# Fitting a nanobody to the oily and charged surface of LolA

Oily side chains gain from being buried, while charged ones pay for leaving water unless they find a partner. A binder to this site on LolA, the bacterial outer membrane lipoprotein carrier protein, had to cope with both. The target presented aromatic residues such as W72, W80 and F92 and a leucine-rich loop from L52 to L54, alongside the charges of K48, R55, E78 and K109.

Target sequence: MTYKLFAVFFAFFLASEPSLAKSSLTLERIQKTYRGMTQMEGEAEQIKTSPLLLRPLKSNVSLRFDKGLLTWQVEGQEAWQLRFDKNSKPKFINGEKTIKQIPADARDKLDRTISLVHNILTMDPKLDDDFSLSLDKNILTILPKAGKNTVFFQSIAIEFKSNIEIQSISFKTQDDETKLLFKRMKFKSS

Starting nanobody (VHH), 121 residues: DVQLQESGGGSVQAGGSLTLSCTASGLIFLILMIGWYRQAPGKERELIATIKKRGEPNYKDSVQGRFIITRDNTGDNTKSTVTLQMNRLKPEDTAVYYCNTFLLVLFFRTWGQGTRVTVSS

A model of the two together, with the target as the first chain:
Amino acid sequence: MTYKLFAVFFAFFLASEPSLAKSSLTLERIQKTYRGMTQMEGEAEQIKTSPLLLRPLKSNVSLRFDKGLLTWQVEGQEAWQLRFDKNSKPKFINGEKTIKQIPADARDKLDRTISLVHNILTMDPKLDDDFSLSLDKNILTILPKAGKNTVFFQSIAIEFKSNIEIQSISFKTQDDETKLLFKRMKFKSS
Amino acid sequence: DVQLQESGGGSVQAGGSLTLSCTASGLIFLILMIGWYRQAPGKERELIATIKKRGEPNYKDSVQGRFIITRDNTGDNTKSTVTLQMNRLKPEDTAVYYCNTFLLVLFFRTWGQGTRVTVSS
């Protein structure tokens, strides 16, 4: 009686909660979707918080991904954009002018940071070389492995909607956070 | 890297004035904001004044009306200078003063050694 009753109750419990199954995400599903991504357009509010700021610093950004080319556009006064793909070094554009003079050590840090962003958005398998990925419900946490990370982030967290669209991305250092809160995101996967 | 150099500290009697200077070099085109901070003995470092790339200043209440932050973006594209004019100094203003900055896309900042200000009563 006890083990039959337990099995029936367990099966009934699983069948009666379809919302858990429908709302659940898996790392494999996220990775497959974003590795196959061919196009993305996102509009976000960038929010920087820090003990070193009197108030959060907010700006509007747009992200576009098209066949491997990432464009990160910051809107407002002194607007600029970053363009990056795997086949070339990042290009910084302020207005219509490409910025060419960047000190070598600063260039290296920027290149690695933007390459990391590109790898995150595409769920590139290279992430596993330097980072540990774990999903808890709808929040994917990306942590540097000991001795591997040369960029200064302590953690990166991606919150997904139930339809697997990105709701927010948070980049944290020891004291500071940069959060992208997406107002709108669309993408296509192959 | 953005390189920050603070200067202009020293000793002054209460009621006096000092001018601090902060020179930022390197990736100055990415700088959103430069701030002045201070750390008094036994206290945490605190923000006292900020100025954005377009020159709009903000002040902590304890220095409002006494301190003036200004930014000079003239010269070549590798340097930016910010000054902090400190007037009507009080012994409570005794601290090591630091400048620091926030960059546009992601945080890239480093603390310097600071410049010491001593205000005697």

Residues are numbered sequentially along each chain, without an antibody numbering scheme. Every structure and binding outcome here was computed, and none was measured. Each design was made from, and compared with, the best one so far, called the baseline, and all swaps were in the binder.

## Design 1: F to I at position 29, R to S at position 109

With F to I at position 29 and R to S at position 109, binding was expected to decrease relative to the baseline. In the starting design, the binder's F29, in CDR1, had rested against target F92, I99 and I102. Its R109, in CDR3, had touched target L52 and formed a salt bridge with target D176. The variant gave no reliable pose, so losing the ring, the charge or both could have been responsible.

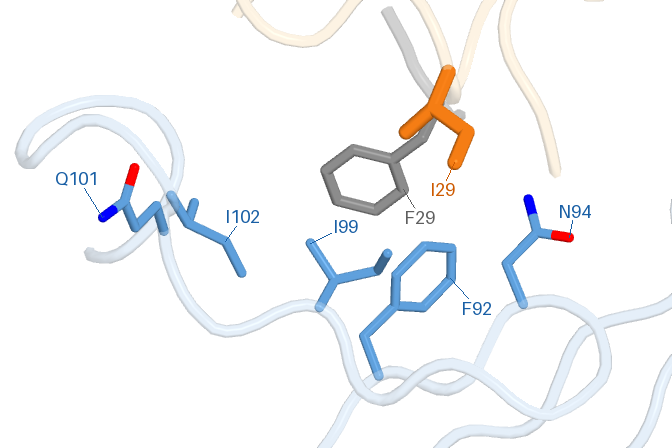
F to I at position 29 near target F92, I99 and I102, with the old side chain gray, the new one orange and target residues blue. Throughout, dashed lines are the polar contacts of just the one model drawn; the text goes by what most predictions agree on, which may be fewer bonds.

## Design 2: V to L at position 105

Versus the baseline, V to L at position 105 was predicted to bind about equally well. This CDR3 residue traded contact with target W72 for a backbone hydrogen bond to target K48. Elsewhere, binder F107 reached target L110, while binder K53 lost its salt bridge to target E78. Gains and losses may have cancelled, and the swap was not kept.

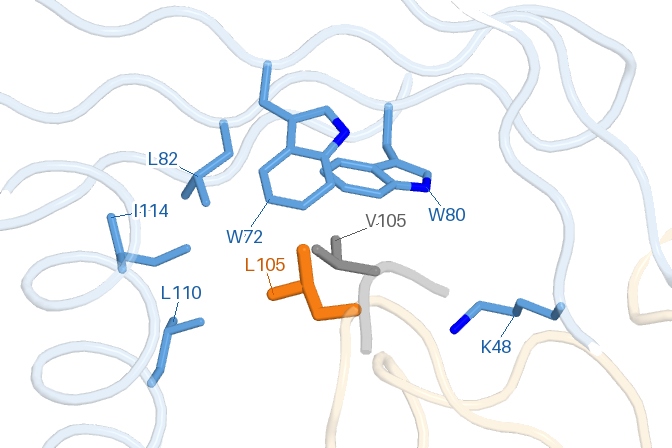
V to L at position 105, with target K48, W72, W80 and L110.

## Design 3: F to N at position 102

The variant with F to N at position 102 was modelled as a weaker binder than the baseline. The binder's F102, in CDR3, had lain against target S50, L52 and L53, and without it no dependable pose emerged. A small polar amide was probably a poor substitute for a broad ring beside those leucines.

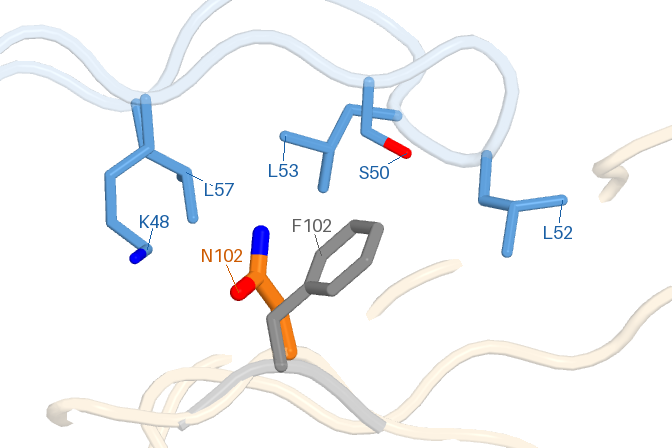
F to N at position 102, with target S50, L52, L53 and L57.

## Design 4: N to D at position 58, L to D at position 104

Carrying N to D at position 58 and L to D at position 104, the binder was predicted to attach more firmly. In CDR2, N58 had only grazed target L54, whereas D58 packed against it and formed a salt bridge with target R55. In CDR3, D104 kept the leucine's contact with target V74, added target W80 and made a hydrogen bond to target Q46.

Each new carboxylate thus found a polar partner, which plausibly offset the cost of leaving water. Neither swap was tested alone, and both entered the baseline.

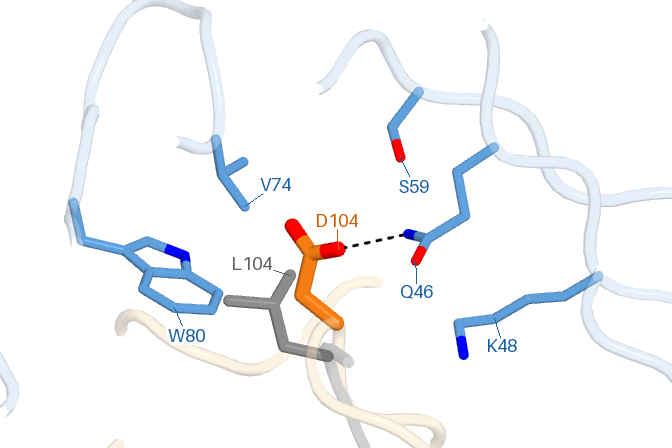
L to D at position 104, with target Q46, V74 and W80.

## Design 5: F to D at position 29, V to T at position 105

With F to D at position 29 and V to T at position 105 swapped in, the nanobody ended up a weaker binder in the prediction. Binder F29 had covered target W80, F92 and I99, but D29 reached only I99. Binder T105 kept the valine's contact with target W80 and added F92. The pose shifted, and binder L30 lost both of those aromatic residues. Putting polar groups beside this oily patch was a likely cause, though the two swaps could not be separated.

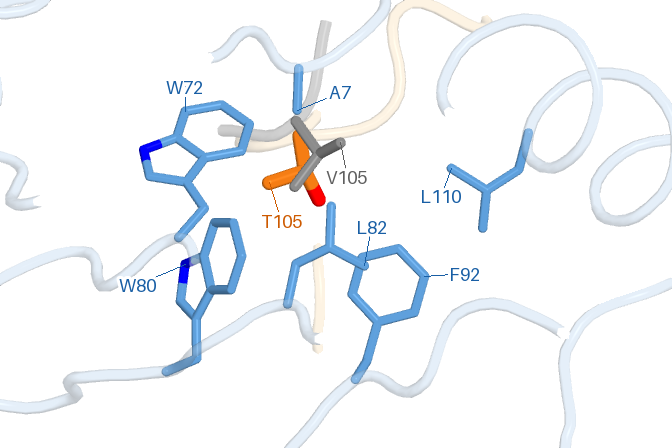
V to T at position 105, with target W72, W80 and F92.

## Design 6: V to L at position 105, R to K at position 109

When V to L at position 105 was made with R to K at position 109, predicted binding went up. Where binder V105 had touched only target W80, L105 spanned W72, W80 and F92 and made a backbone hydrogen bond to target K48. Binder K109 gave up the arginine's salt bridge to target D176 and lay against target L52.

The longer leucine seemed to fill the aromatic patch more fully. Yet the same swap had been neutral in design 2, so any benefit may have depended on the lysine or the two aspartates added since. Both swaps joined the baseline.

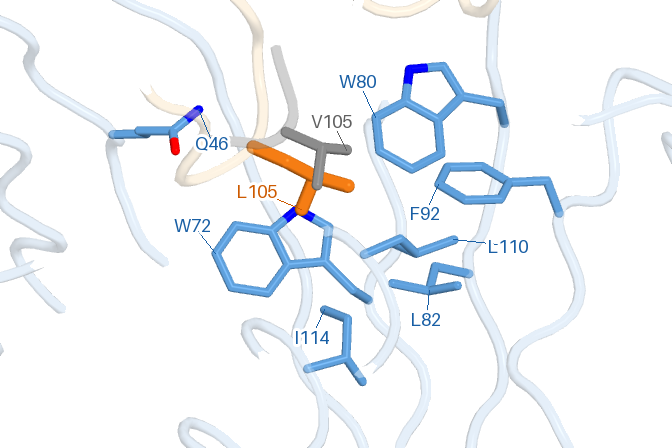
V to L at position 105, with target W72, W80 and F92.

## Design 7: D to Y at position 104

After D to Y at position 104, binding was expected to stay roughly level with the baseline. Tyrosine lost the aspartate's side-chain hydrogen bonds to target Q46 and S59, but kept the backbone bond to Q46 and the contact with target W80, and added target V74. Packing could apparently stand in for polar bonds here. The baseline retained D104.

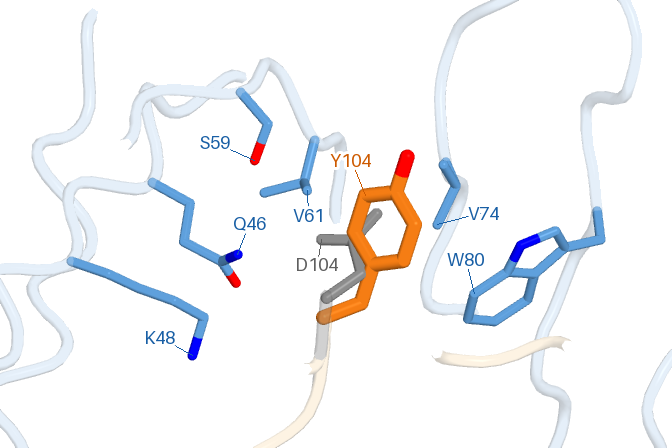
D to Y at position 104, with target Q46, S59, V74 and W80.

## Design 8: L to G at position 30, F to V at position 108

Against the baseline, L to G at position 30 with F to V at position 108 was computed to bind worse. Binder L30, in CDR1, had packed against target W80 and F92, while glycine made no lasting contact. Binder F108, in CDR3, had met target F152 and T173, while valine merely brushed target A106. Binder F29 also lost target W80. Both swaps removed nonpolar surface, and either could have caused the decline.

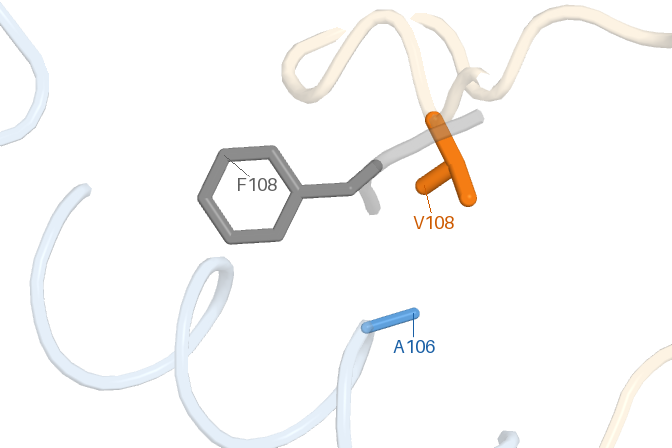
F to V at position 108 near target A106, with the old binder laid onto the new pose.

## Design 9: G to A at position 26, L to S at position 103

The variant with G to A at position 26 and L to S at position 103 was predicted to differ little from the baseline in binding. In CDR1, A26 settled against target P103, which glycine had hardly reached. In CDR3, S103 lost the backbone hydrogen bond that L103 had made to target K48. Either the changes offset each other or neither mattered much, and both were dropped.

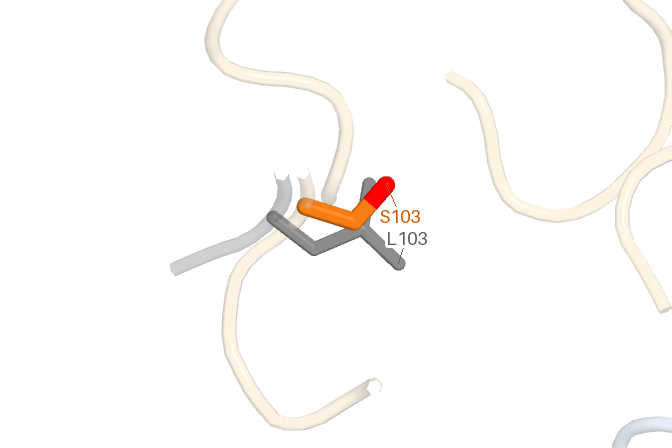
L to S at position 103, with no target residue close enough to be drawn.

## Design 10: F to N at position 107, F to E at position 108

Bearing F to N at position 107 and F to E at position 108, the binder was expected to hold the target more firmly. The two CDR3 rings had made packing contacts, F107 with target L110 and F108 with target F152 and T173. In their place, N107 made a hydrogen bond to target K48, and E108 formed a salt bridge with target K109. Binder L105 picked up target L110 while losing F92.

This stretch of the loop lay within reach of two target lysines, so polar partners probably suited it. That could explain why F108 was dispensable here but not in design 8, where valine offered no such pairing. The two swaps were carried forward together.

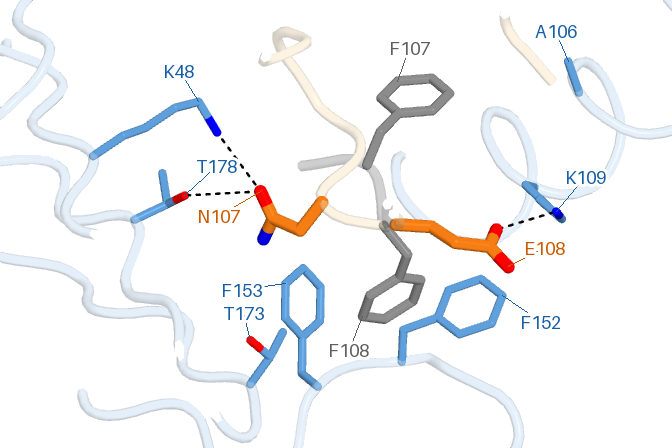
F to N at position 107 and F to E at position 108, with target K48, K109, F152 and T173.

## Design 11: F to L at position 102, N to G at position 107

Swapping in F to L at position 102 and N to G at position 107 left a weaker binder in the model. Binder L102 still met target S50 and L53 and gained K48, but lost L52. Binder G107 could not make the asparagine's hydrogen bond to target K48 and only skimmed target F152 and T173. Poorer cover of the leucine loop, the missing bond or both may have been the cause.

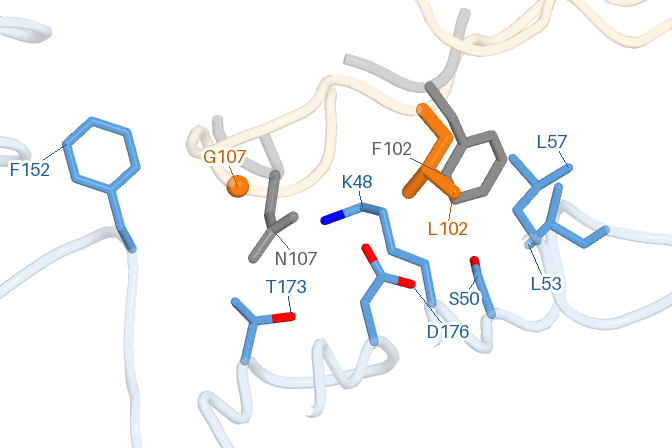
F to L at position 102 and N to G at position 107, with target K48, S50, L53, F152 and T173.

## Design 12: L to F at position 32

When L to F at position 32 was made, computed binding went down. This CDR1 leucine had touched target K48 and L57, and phenylalanine kept only L57. Binder F29 also lost target W80, and binder K52 lost target L57. The larger, rigid ring apparently fitted less well and disturbed other contacts.

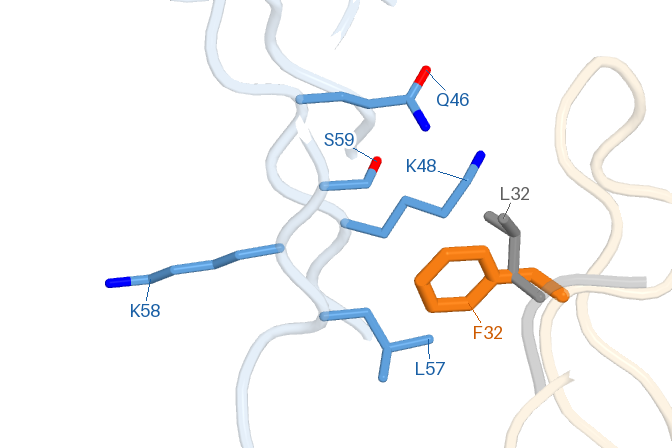
L to F at position 32, with target K48 and L57.

## Design 13: L to E at position 27, L to G at position 30

With L to E at position 27 and L to G at position 30, binding was expected to fall far below the baseline. In CDR1, L27 had touched target A106. E27 instead formed a salt bridge with target K97, contacted target I99 and bonded to the backbone of target K100. Binder G30 lost the leucine's hold on target W80 and L110, the pose shifted, and binder F29 left W80.

The new polar contacts evidently did not compensate. Both designs containing G30 had fared worse, which suggested a role for L30 without isolating it.

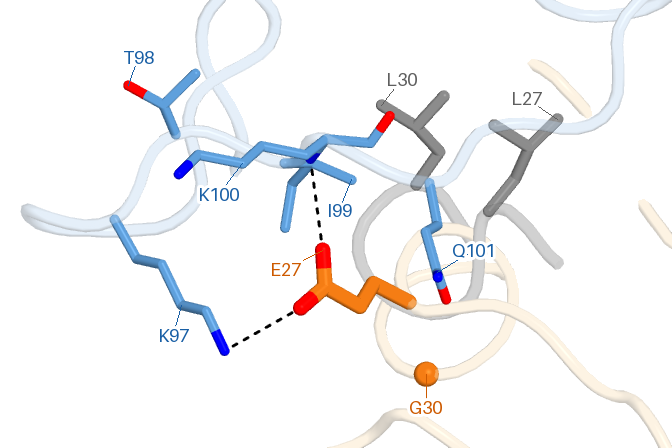
L to E at position 27 and L to G at position 30, with target K97, I99 and K100 and the old binder laid onto the new pose.

## Design 14: F to S at position 29, L to K at position 106

Compared with the baseline, F to S at position 29 with L to K at position 106 was predicted to bind worse. Binder F29 had packed against target W80, F92, I99 and I102, with a backbone hydrogen bond to W80. Serine exchanged all this for contact and a hydrogen bond with target E96. In CDR3, L106 had leaned on target K109 and L110, whereas K106 scarcely met target K48, K109 and F152. Both swaps gave up packing, and the lysine may also have been repelled by the target's positive charges.

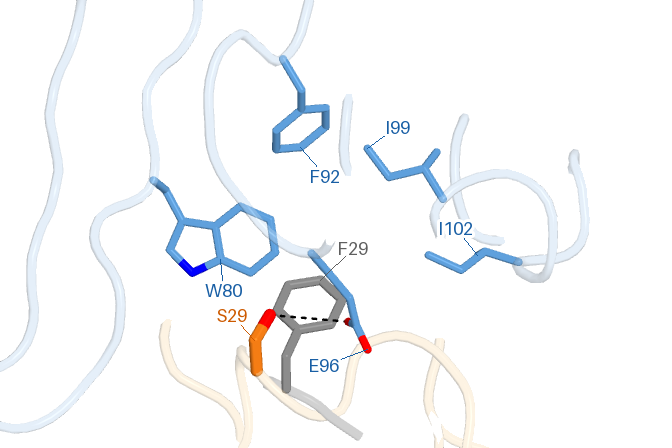
F to S at position 29, with target W80, F92, E96, I99 and I102.

## Design 15: F to W at position 29, F to I at position 102

The variant with F to W at position 29 and F to I at position 102 was computed to be a weaker binder than the baseline. Despite its size, binder W29 retained only target I99. Binder I102 kept target L52 and L53 but lost S50. Both replacements were hydrophobic, so shape probably mattered as well as oiliness, at one position or both.

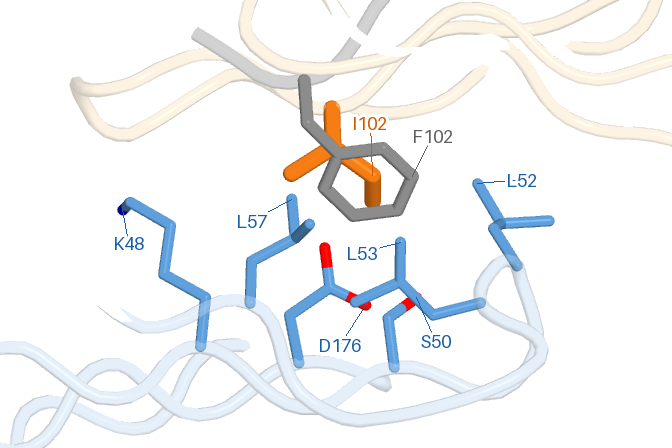
F to I at position 102, with target S50, L52 and L53.

## Design 16: R to G at position 54

Carrying R to G at position 54, the binder was predicted to attach more firmly. This CDR2 arginine had lain against target Q77, while glycine made only glancing contact with target Q77 and E78. Binder M33 also lost target L53. The contacts did not explain the gain, although glycine may have let the loop relax. The swap was kept.

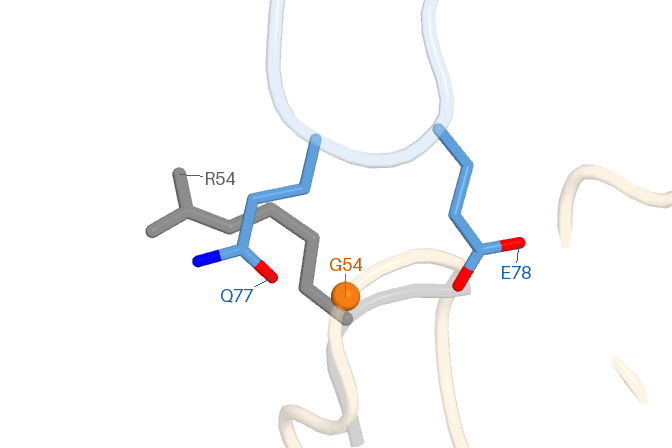
R to G at position 54, with target Q77 and E78.

## The resulting binder

Design 16 was the best overall, with a confidently modelled interface and predicted binding far better than that of the start. It carried G54, D58, D104, L105, N107, E108 and K109.

Final sequence: DVQLQESGGGSVQAGGSLTLSCTASGLIFLILMIGWYRQAPGKERELIATIKKGGEPDYKDSVQGRFIITRDNTGDNTKSTVTLQMNRLKPEDTAVYYCNTFLDLLNEKTWGQGTRVTVSS

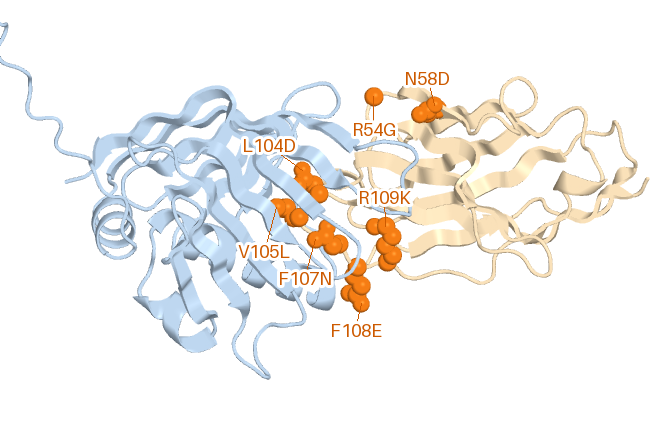
The whole final complex, with the target pale blue, the binder pale orange and side chains that differ from the start as orange spheres.

## What this target wants from a binder

The predictions favored well-fitted hydrophobic residues over two areas. Binder F29, L30 and L105 together covered the patch formed by target W72, W80, F92 and L110, with binder L106 also against L110. Binder F102 covered target L52 and L53, helped by framework Y37, L47 and W111, while binder L32 met target K48 and L57. Single swaps supported F102 and L32 directly, whereas the case for F29, L30, L105 and L106 rested on paired swaps.

Around that core, the predictions favored polar side chains with specific partners: binder D58 with target R55, binder N107 with target K48, and binder E108 with target K109. Binder position 104 accepted aspartate or tyrosine about equally, and position 54 did better with glycine than arginine.

The models argued against a larger ring at binder position 32 and against designs that replaced F29 or F102, even with other hydrophobic residues. They also disfavored designs with glycine at binder position 30 or lysine at 106. New salt bridges and hydrogen bonds accompanied better predicted binding when the hydrophobic core stayed in place, but did not rescue designs that gave it up.